Target, an RNA polymerase sigma-70 region 2 domain-containing protein from Streptomyces: MSTVSERREAPSLDEPPIDVELIGDSTETALVMQLGTSTREDVNTRTPILIGHLQQLLAEELGADKDETVRRLFHEAYRLLDLKTRPAPDATTFAAYMFMGEVASLTRRFLWVYTQRSRTGVA

Starting nanobody (VHH), numbered sequentially along the chain: EVQLVESGGGLVQPGRSLTLSCAASGFTIDDYSMTWYRQAPGKQRELVAFIFGGNTYYADSVKGRFTISRDNAKNSIYLQMNSLRPEDTALYYCAALDIHPPYGHRGKRYWGQGTQVTVSS

Co-folded model of the target and the binder:
Amino acid sequence: MSTVSERREAPSLDEPPIDVELIGDSTETALVMQLGTSTREDVNTRTPILIGHLQQLLAEELGADKDETVRRLFHEAYRLLDLKTRPAPDATTFAAYMFMGEVASLTRRFLWVYTQRSRTGVA
Amino acid sequence: EVQLVESGGGLVQPGRSLTLSCAASGFTIDDYSMTWYRQAPGKQRELVAFIFGGNTYYADSVKGRFTISRDNAKNSIYLQMNSLRPEDTALYYCAALDIHPPYGHRGKRYWGQGTQVTVSS
Repeated sequence: MSTVSERREAPSLDEPPIDVELIGDSTETALVMQLGTSTREDVNTRTPILIGHLQQLLAEELGADKDETVRRLFHEAYRLLDLKTRPAPDATTFAAYMFMGEVASLTRRFLWVYTQRSRTGVA
Repeated sequence: EVQLVESGGGLVQPGRSLTLSCAASGFTIDDYSMTWYRQAPGKQRELVAFIFGGNTYYADSVKGRFTISRDNAKNSIYLQMNSLRPEDTALYYCAALDIHPPYGHRGKRYWGQGTQVTVSS
């Protein structure tokens, strides 16, 4: 009964698989960093990594079209990543640290949503 | 119509340099996170570098050898690859992620078709 036509359009590339353990380790590392013992260089090194991981998760669908909580999560991420609201390069270490923590926290929430949906496939 | 077209791949000897280009059309790259990925035969596609605003990121395997850059006037990004090694042999893809969609919508990621880099004696 399947009637799959033989010729498919060459698909756009599937998204690269999400490395859940890597992203989880990255977010945990950032979230346990303490303001009082973190250097600005530590923060500057971590933040782009977290942004990259968040962006990988943002490319996933995650059921946003049917789940308001997930849609709000996407909206929060887009606002957080908006270039006009990010700490300037000359911002204080406190501001940079707080931004890193926000990115890490959001990334962890996205990772959790991803893993729940991946375990069930379609549920 | 969004389109990304990579170019600049080729066969080069180890230790040499190569510059990849990715030209975007149908959108302006200023508001997108722009990324280079690569996929070697039999391996999973991996992130190589991205540029977004003033932030850049490089995978550890290429840090110090590769440089991503952006030219908004040409609506293009580039990957300067120095000190190439055989393990850099891969199909290199440009990707764009929209991070400014209207409220209630997701940004989409778009892919180019790739350009082959082969590093061999």

Every structure and binding effect described here was computed, not measured.

## Trial 1: Ile99 and Pro101

The first variant put proline in place of Ile99 and arginine in place of Pro101 in the binder's CDR3, and was predicted to destabilize binding. Ile99 had only grazed the target's Tyr78 and Leu81, while Pro101 had rested against that same helical tyrosine. The variant could not be placed reliably on the target. Proline restricts the backbone, so adding one and removing another may have reshaped the loop. The starting design remained the parent sequence.

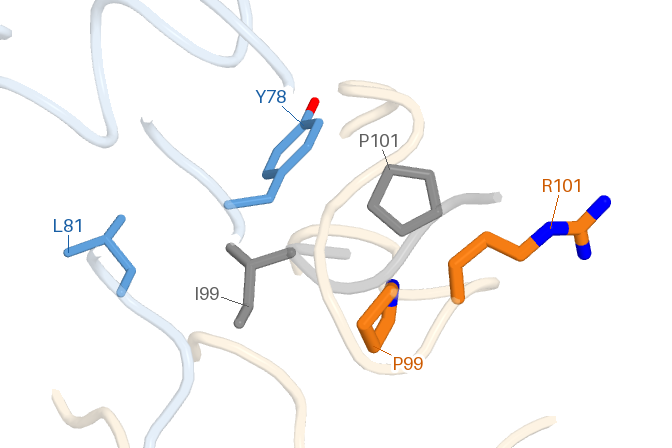
Proline in place of Ile99 and arginine in place of Pro101, overlaid on the earlier pose, with old side chains gray, new ones orange and target Tyr78 and Leu81 blue. Here and below, any dashes link polar atoms that lie close in one sampled model; the text counts only contacts that most of the models share.

## Trial 2: Arg106 and Arg109

Relative to the parent sequence, glycine in place of Arg106 with lysine in place of Arg109 was predicted to bind far worse. In CDR3, Arg106 had hydrogen-bonded to the target's Glu60 backbone and lain against its Glu61, Ala64 and Phe74. Arg109 had formed a salt bridge with target Glu15 and a hydrogen bond to the Gln55 backbone. No dependable pose emerged, and the swaps, whose separate effects were unknown, were dropped.

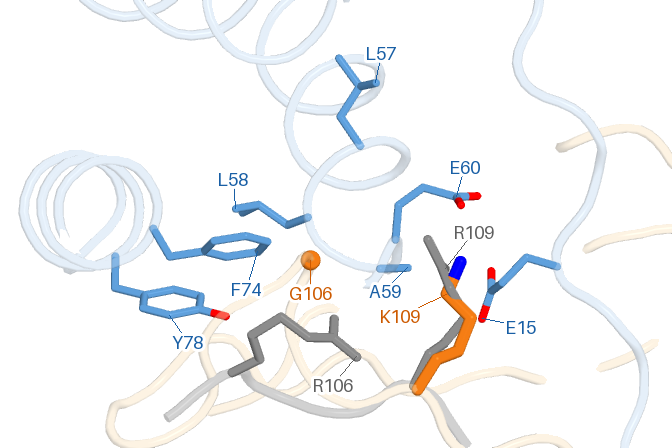
Glycine in place of Arg106 and lysine in place of Arg109, overlaid on the earlier pose near target Glu15, Glu60 and Phe74.

## Trial 3: Arg106

With tyrosine in place of Arg106, what the prediction showed was looser binding. Arginine had offered a positive charge beside the target's acidic Glu60 and Glu61, and tyrosine could not supply that. Its own contacts were unclear because the binder's position was uncertain, so the cause stayed open. The parent sequence was kept.

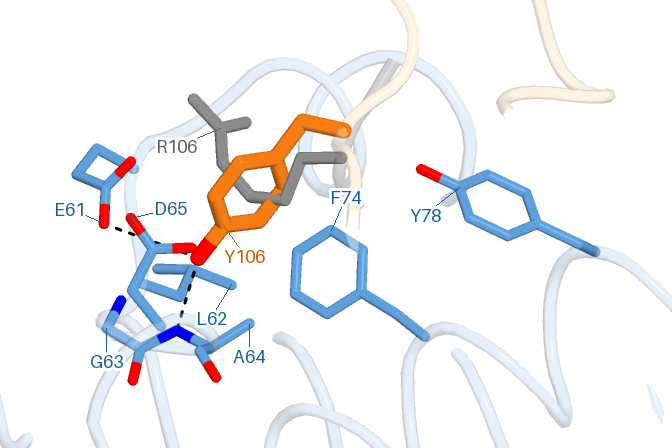
Tyrosine in place of Arg106, near target Glu61, Ala64, Asp65 and Phe74.

## Trial 4: His100

The modelled interface with phenylalanine in place of His100 was far worse than that of the parent sequence. This CDR3 histidine had hardly touched target Asp82, so lost contacts did not explain a drop this large. A nonpolar ring may have suited the acidic neighbor poorly, but there was no trustworthy pose to check. His100 stayed.

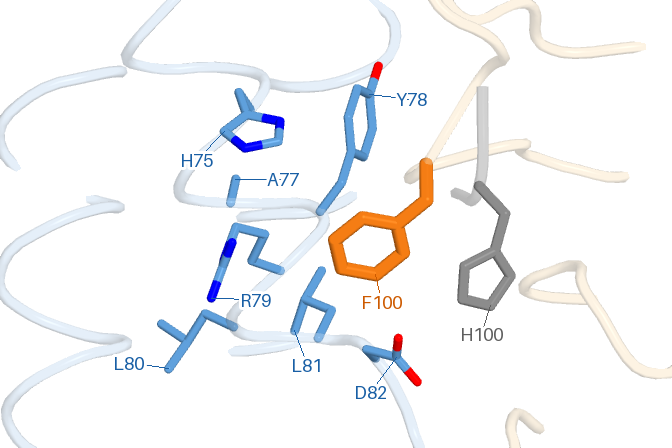
Phenylalanine in place of His100, overlaid on the earlier pose near target Tyr78, Leu81 and Asp82.

## Trial 5: Ser33

Glycine in place of Ser33 was a large predicted loss for binding. The CDR1 serine had hydrogen-bonded to Gln55 on a target helix, and the variant found no convincing binding position. Glycine has no hydroxyl and loosens the backbone, either of which could have mattered. Serine was retained.

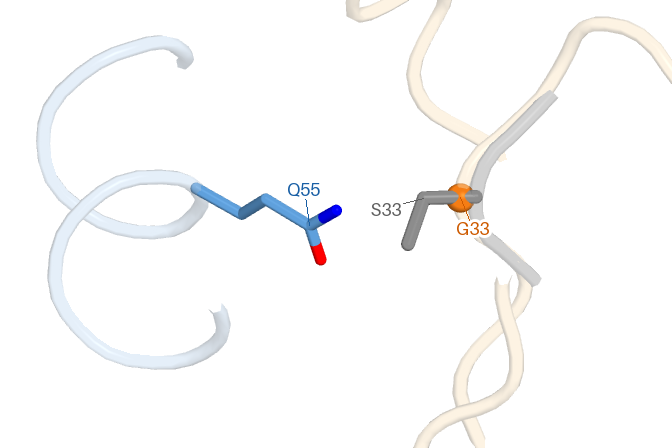
Glycine in place of Ser33, overlaid on the earlier pose beside target Gln55.

## Trial 6: Phe52 and Arg106

This variant carried leucine in place of Phe52 and tryptophan in place of Arg106, and the computed verdict was stabilizing for binding. In CDR2, Phe52 had touched target Leu81, Leu83 and Arg86. In the shifted pose, Leu52 kept only Arg86 but added a hydrogen bond to it through its own backbone.

Trp106 gave up the bond to the target's Glu60 backbone and lay against its Ala64, Asp65 and Phe74, where a broad ring plausibly covered nonpolar surface. Neither swap was tested alone, so the credit went to the pair, and this variant became the parent sequence.

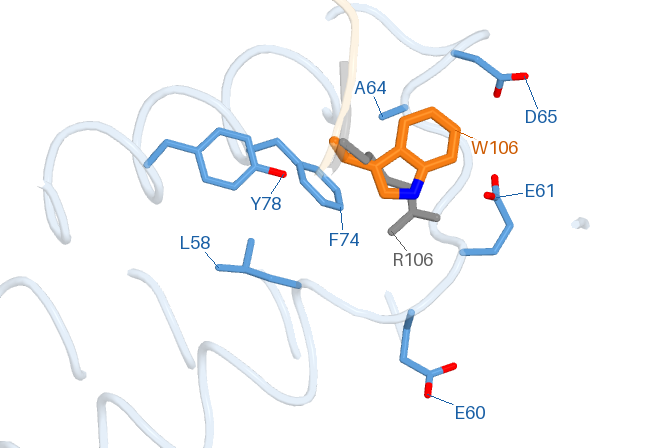
Tryptophan in place of Arg106, near target Glu60, Ala64, Asp65 and Phe74.

## Trial 7: Ser33 and Leu52

Compared with the new parent sequence, threonine in place of Ser33 plus tyrosine in place of Leu52 was expected to bind much worse. Ser33 had bonded to target Gln55 and Leu52 to target Arg86, and the variant could not be positioned with confidence. Threonine keeps a hydroxyl but adds a methyl, and tyrosine is longer than leucine, so crowding at either site was possible. Neither swap was kept.

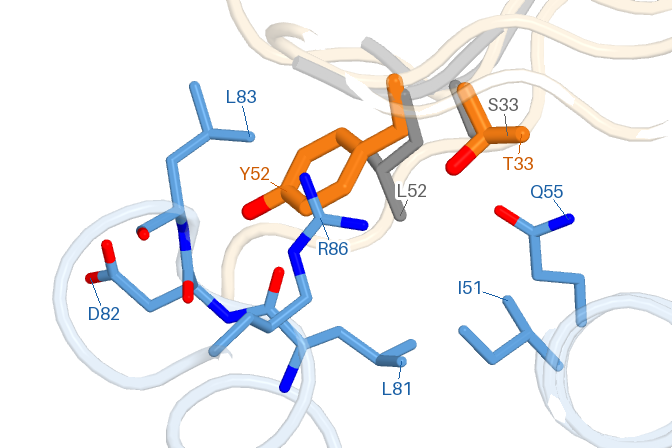
Threonine in place of Ser33 and tyrosine in place of Leu52, overlaid on the earlier pose near target Gln55, Leu81 and Arg86.

## Trial 8: Pro101 and Pro102

Introducing serine in place of Pro101 and histidine in place of Pro102 gave much looser predicted binding. Pro101 had leaned on target Tyr78, whereas Pro102 had no consistent partner. No reliable complex was obtained. The two prolines may have stiffened CDR3 into a shape that fitted the target, and both were retained.

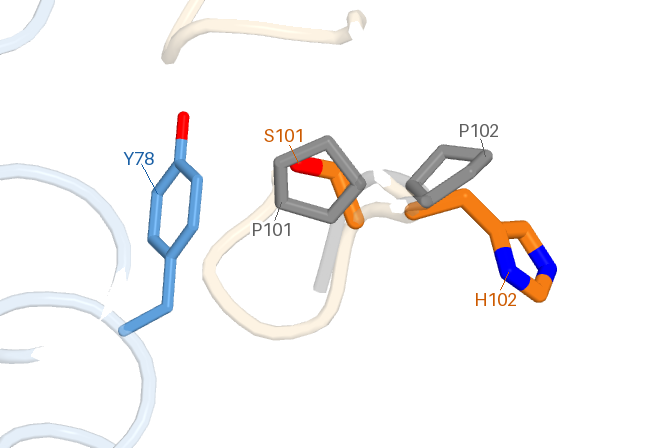
Serine in place of Pro101 and histidine in place of Pro102, with target Tyr78.

## Trial 9: Gly107

With alanine in place of Gly107, the computed interface was worse than that of the parent sequence. The backbone hydrogen bond from this CDR3 position to target Tyr78 survived, and alanine added packing against the same tyrosine. Those contacts did not explain the decline, although the pose also shifted, perhaps at a cost elsewhere. The parent sequence was unchanged.

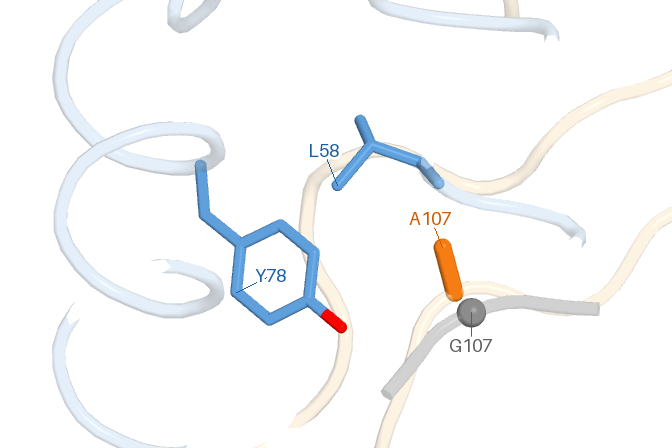
Alanine in place of Gly107, beside target Leu58 and Tyr78.

## Trial 10: Leu97

Threonine in place of Leu97 was a heavy loss for modelled binding. Near the start of CDR3, leucine had sat against target Gln55, the residue also held by the binder's Ser33. The variant had no well-defined pose. A shorter, more polar side chain probably filled that space less well, and leucine stayed.

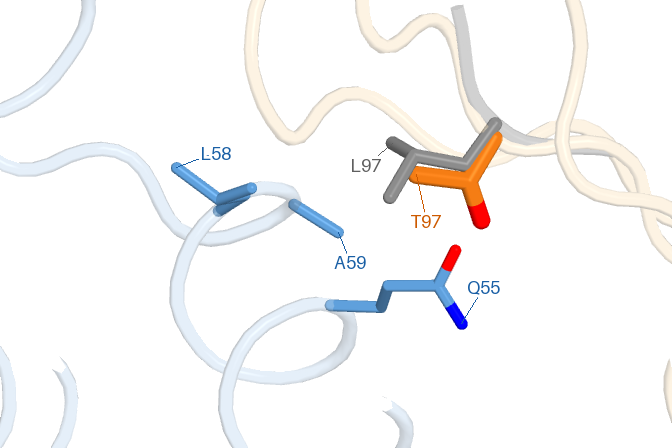
Threonine in place of Leu97, overlaid on the earlier pose near target Gln55, Leu58 and Ala59.

## Trial 11: Tyr103

The swap here was glycine in place of Tyr103, predicted to be strongly destabilizing for binding. The CDR3 tyrosine had lain against His75 on a target helix, and without it the binder's placement was uncertain. Losing the ring's contact surface and gaining flexibility could both have contributed. The swap was discarded.

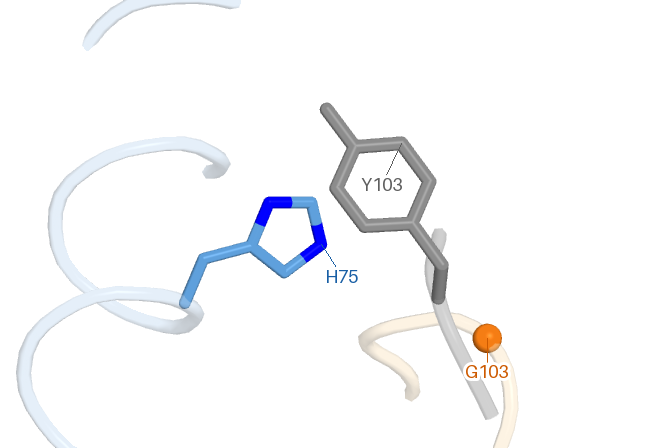
Glycine in place of Tyr103, beside target His75.

## Trial 12: Arg109

Against the parent sequence, methionine in place of Arg109 was predicted to bind far worse. Arginine had formed a salt bridge with target Glu15 and touched target Ala59, while the variant yielded no credible pose. Methionine is long but uncharged, which suggested that the charged guanidinium group mattered beyond simple packing. Arg109 was kept.

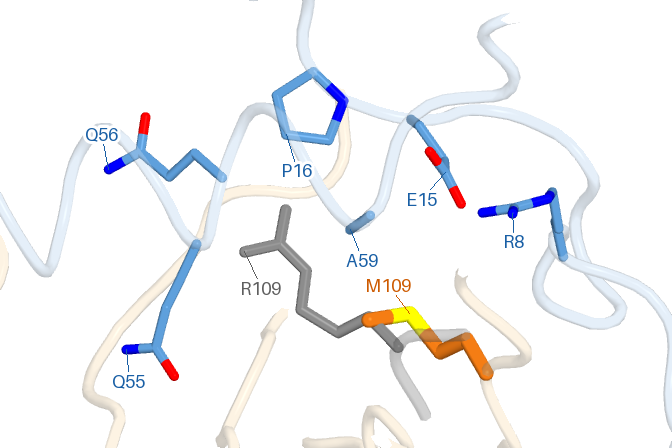
Methionine in place of Arg109, near target Glu15, Gln55 and Ala59.

## Trial 13: Asn55 and Gly107

When isoleucine went in place of Asn55 and alanine in place of Gly107, the prediction was much tighter binding. In CDR2, Asn55 had only brushed target Ile51 and Arg86. Ile55 packed against both and against target Pro48, giving a nonpolar stretch of helix a nonpolar partner. Ala107 kept the hydrogen bond to target Tyr78, gained a backbone-to-backbone bond with target Leu58, and nestled against both.

The pose shifted too. Tyr103 reached target Glu68 and Arg71, and the binder's His105 backbone bonded to target Tyr78. In exchange, Trp106 left target Ala64, Arg109 left target Ala59, and framework Trp111 lost a hydrogen bond to target Glu15.

Alanine alone had done worse on the same parent sequence in trial 9, so isoleucine made the difference, perhaps by favoring a pose in which the methyl fitted. Both swaps entered the parent sequence.

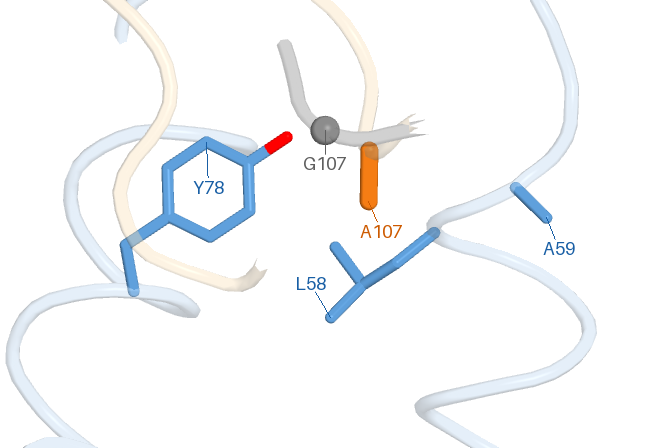
Alanine in place of Gly107, with target Leu58, Ala59 and Tyr78.

## Trial 14: Trp106

The predicted interface with arginine in place of Trp106 was better than that of the parent sequence. By now tryptophan lay against target Ala59, Glu60, Glu61 and Phe74. Arginine still touched the last two, and added a salt bridge with Glu61 and a hydrogen bond to the Ala59 backbone. In the framework, Gln44 gained contact with target Pro17, while Trp111 lost a bond to the target's Leu13 backbone.

In this setting, a long stem with a charged tip seemed to suit the acidic loop better than a ring. Arg106 was carried forward.

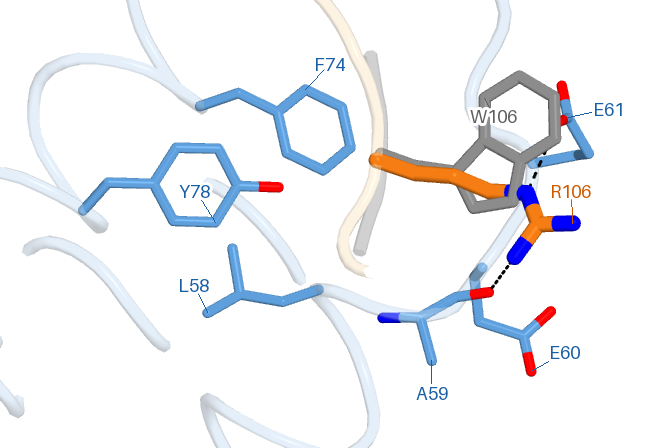
Arginine in place of Trp106, near target Ala59, Glu60, Glu61 and Phe74.

## Trial 15: Tyr103 and Ala107

Proline in place of Tyr103 together with glycine in place of Ala107 was a computed loss for binding. Tyrosine had engaged target Glu68, Arg71 and His75, whereas proline made no lasting contact. Glycine kept the bond to target Tyr78 but lost alanine's packing and its bond to target Leu58. Contacts elsewhere were traded, with Leu52 reaching target Leu81 and His105 releasing target Tyr78, for example. Either swap could have been responsible, and both were dropped.

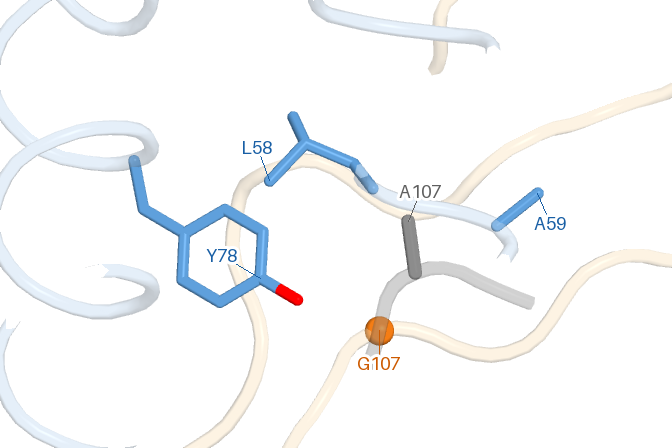
Glycine in place of Ala107, with target Leu58, Ala59 and Tyr78.

## Trial 16: Ile99 and His105

For tryptophan in place of Ile99 and isoleucine in place of His105, the predicted verdict was destabilizing for binding. Ile99 had touched target Leu81, and tryptophan extended that to the target's Gln55 and Tyr78. Ile105 preserved the backbone bond to that tyrosine. However, the binder's Tyr103 lost target Glu68 and Arg71, so extra packing in one part of CDR3 may have come at the expense of another. The parent sequence stood.

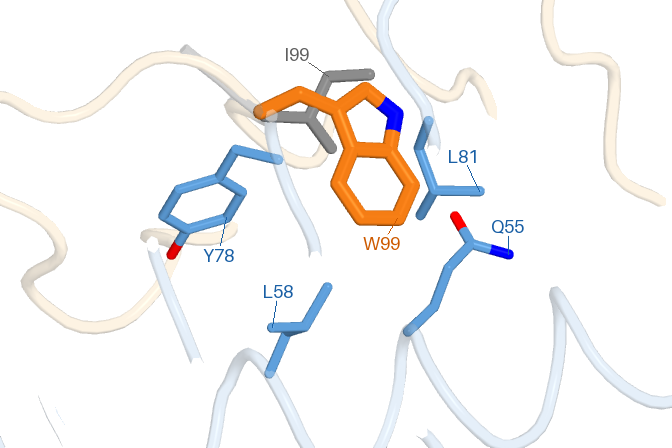
Tryptophan in place of Ile99, near target Gln55, Leu58, Tyr78 and Leu81.

## Trial 17: Pro101 and Arg106

Relative to the parent sequence, arginine in place of Pro101 with glycine in place of Arg106 was expected to bind worse. Arg101 touched target Tyr78 as proline had. Gly106 made a backbone bond to that tyrosine but gave up the target's Ala59, Glu61 and Phe74, and Leu52 picked up target Leu81. The lost salt bridge and a more flexible loop were both plausible causes. Neither swap was adopted.

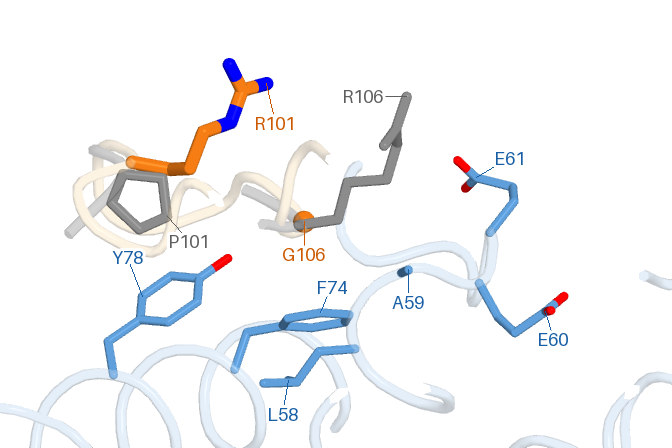
Arginine in place of Pro101 and glycine in place of Arg106, near target Ala59, Glu61, Phe74 and Tyr78.

## What the predictions favored

The best design came from trial 14 and was predicted to bind far better than the start: EVQLVESGGGLVQPGRSLTLSCAASGFTIDDYSMTWYRQAPGKQRELVAFILGGITYYADSVKGRFTISRDNAKNSIYLQMNSLRPEDTALYYCAALDIHPPYGHRAKRYWGQGTQVTVSS

It differed by leucine in place of Phe52, isoleucine in place of Asn55 and alanine in place of Gly107, and its interface was modelled with confidence.

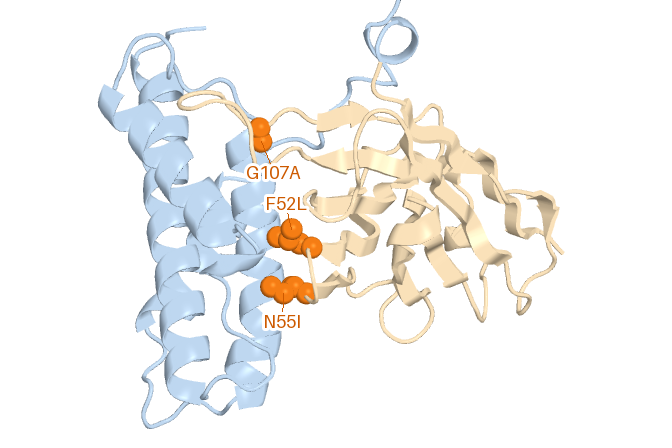
The final complex, with the target pale blue, the binder pale orange and side chains that differ from the start as orange spheres.

At the target's acidic loops, the predictions favored arginine, with the binder's Arg109 facing Glu15 and its Arg106 facing Glu61. Tryptophan at 106 was part of one improvement, but arginine beat it in the later direct comparison.

Along the helices, they favored nonpolar side chains. The binder's Phe50, Ile55 and Tyr57 covered the patch around target Pro48, Ile49 and Ile51, while Leu97 and the small, polar Ser33 met target Gln55. The aromatic Tyr103 spanned target Glu68, Arg71 and His75. Target Tyr78 was held by the binder's Pro101 and the backbones of His105 and Ala107, though alanine appeared in an improved design only alongside Ile55. The Leu52 backbone bonded to target Arg86, and framework Tyr37, Gln44, Arg45 and Trp111 held the target loop from Asp14 to Pro17.

The predictions argued against stripping the side chain from Ser33 or Tyr103, making Leu97 smaller and polar, neutralizing Arg109, or putting phenylalanine at 100 or tyrosine at 106. Every variant that added or removed a CDR3 proline also fared worse, though each carried two swaps. More packing at a single position did not guarantee better predicted binding, so each swap had to be judged across the whole interface.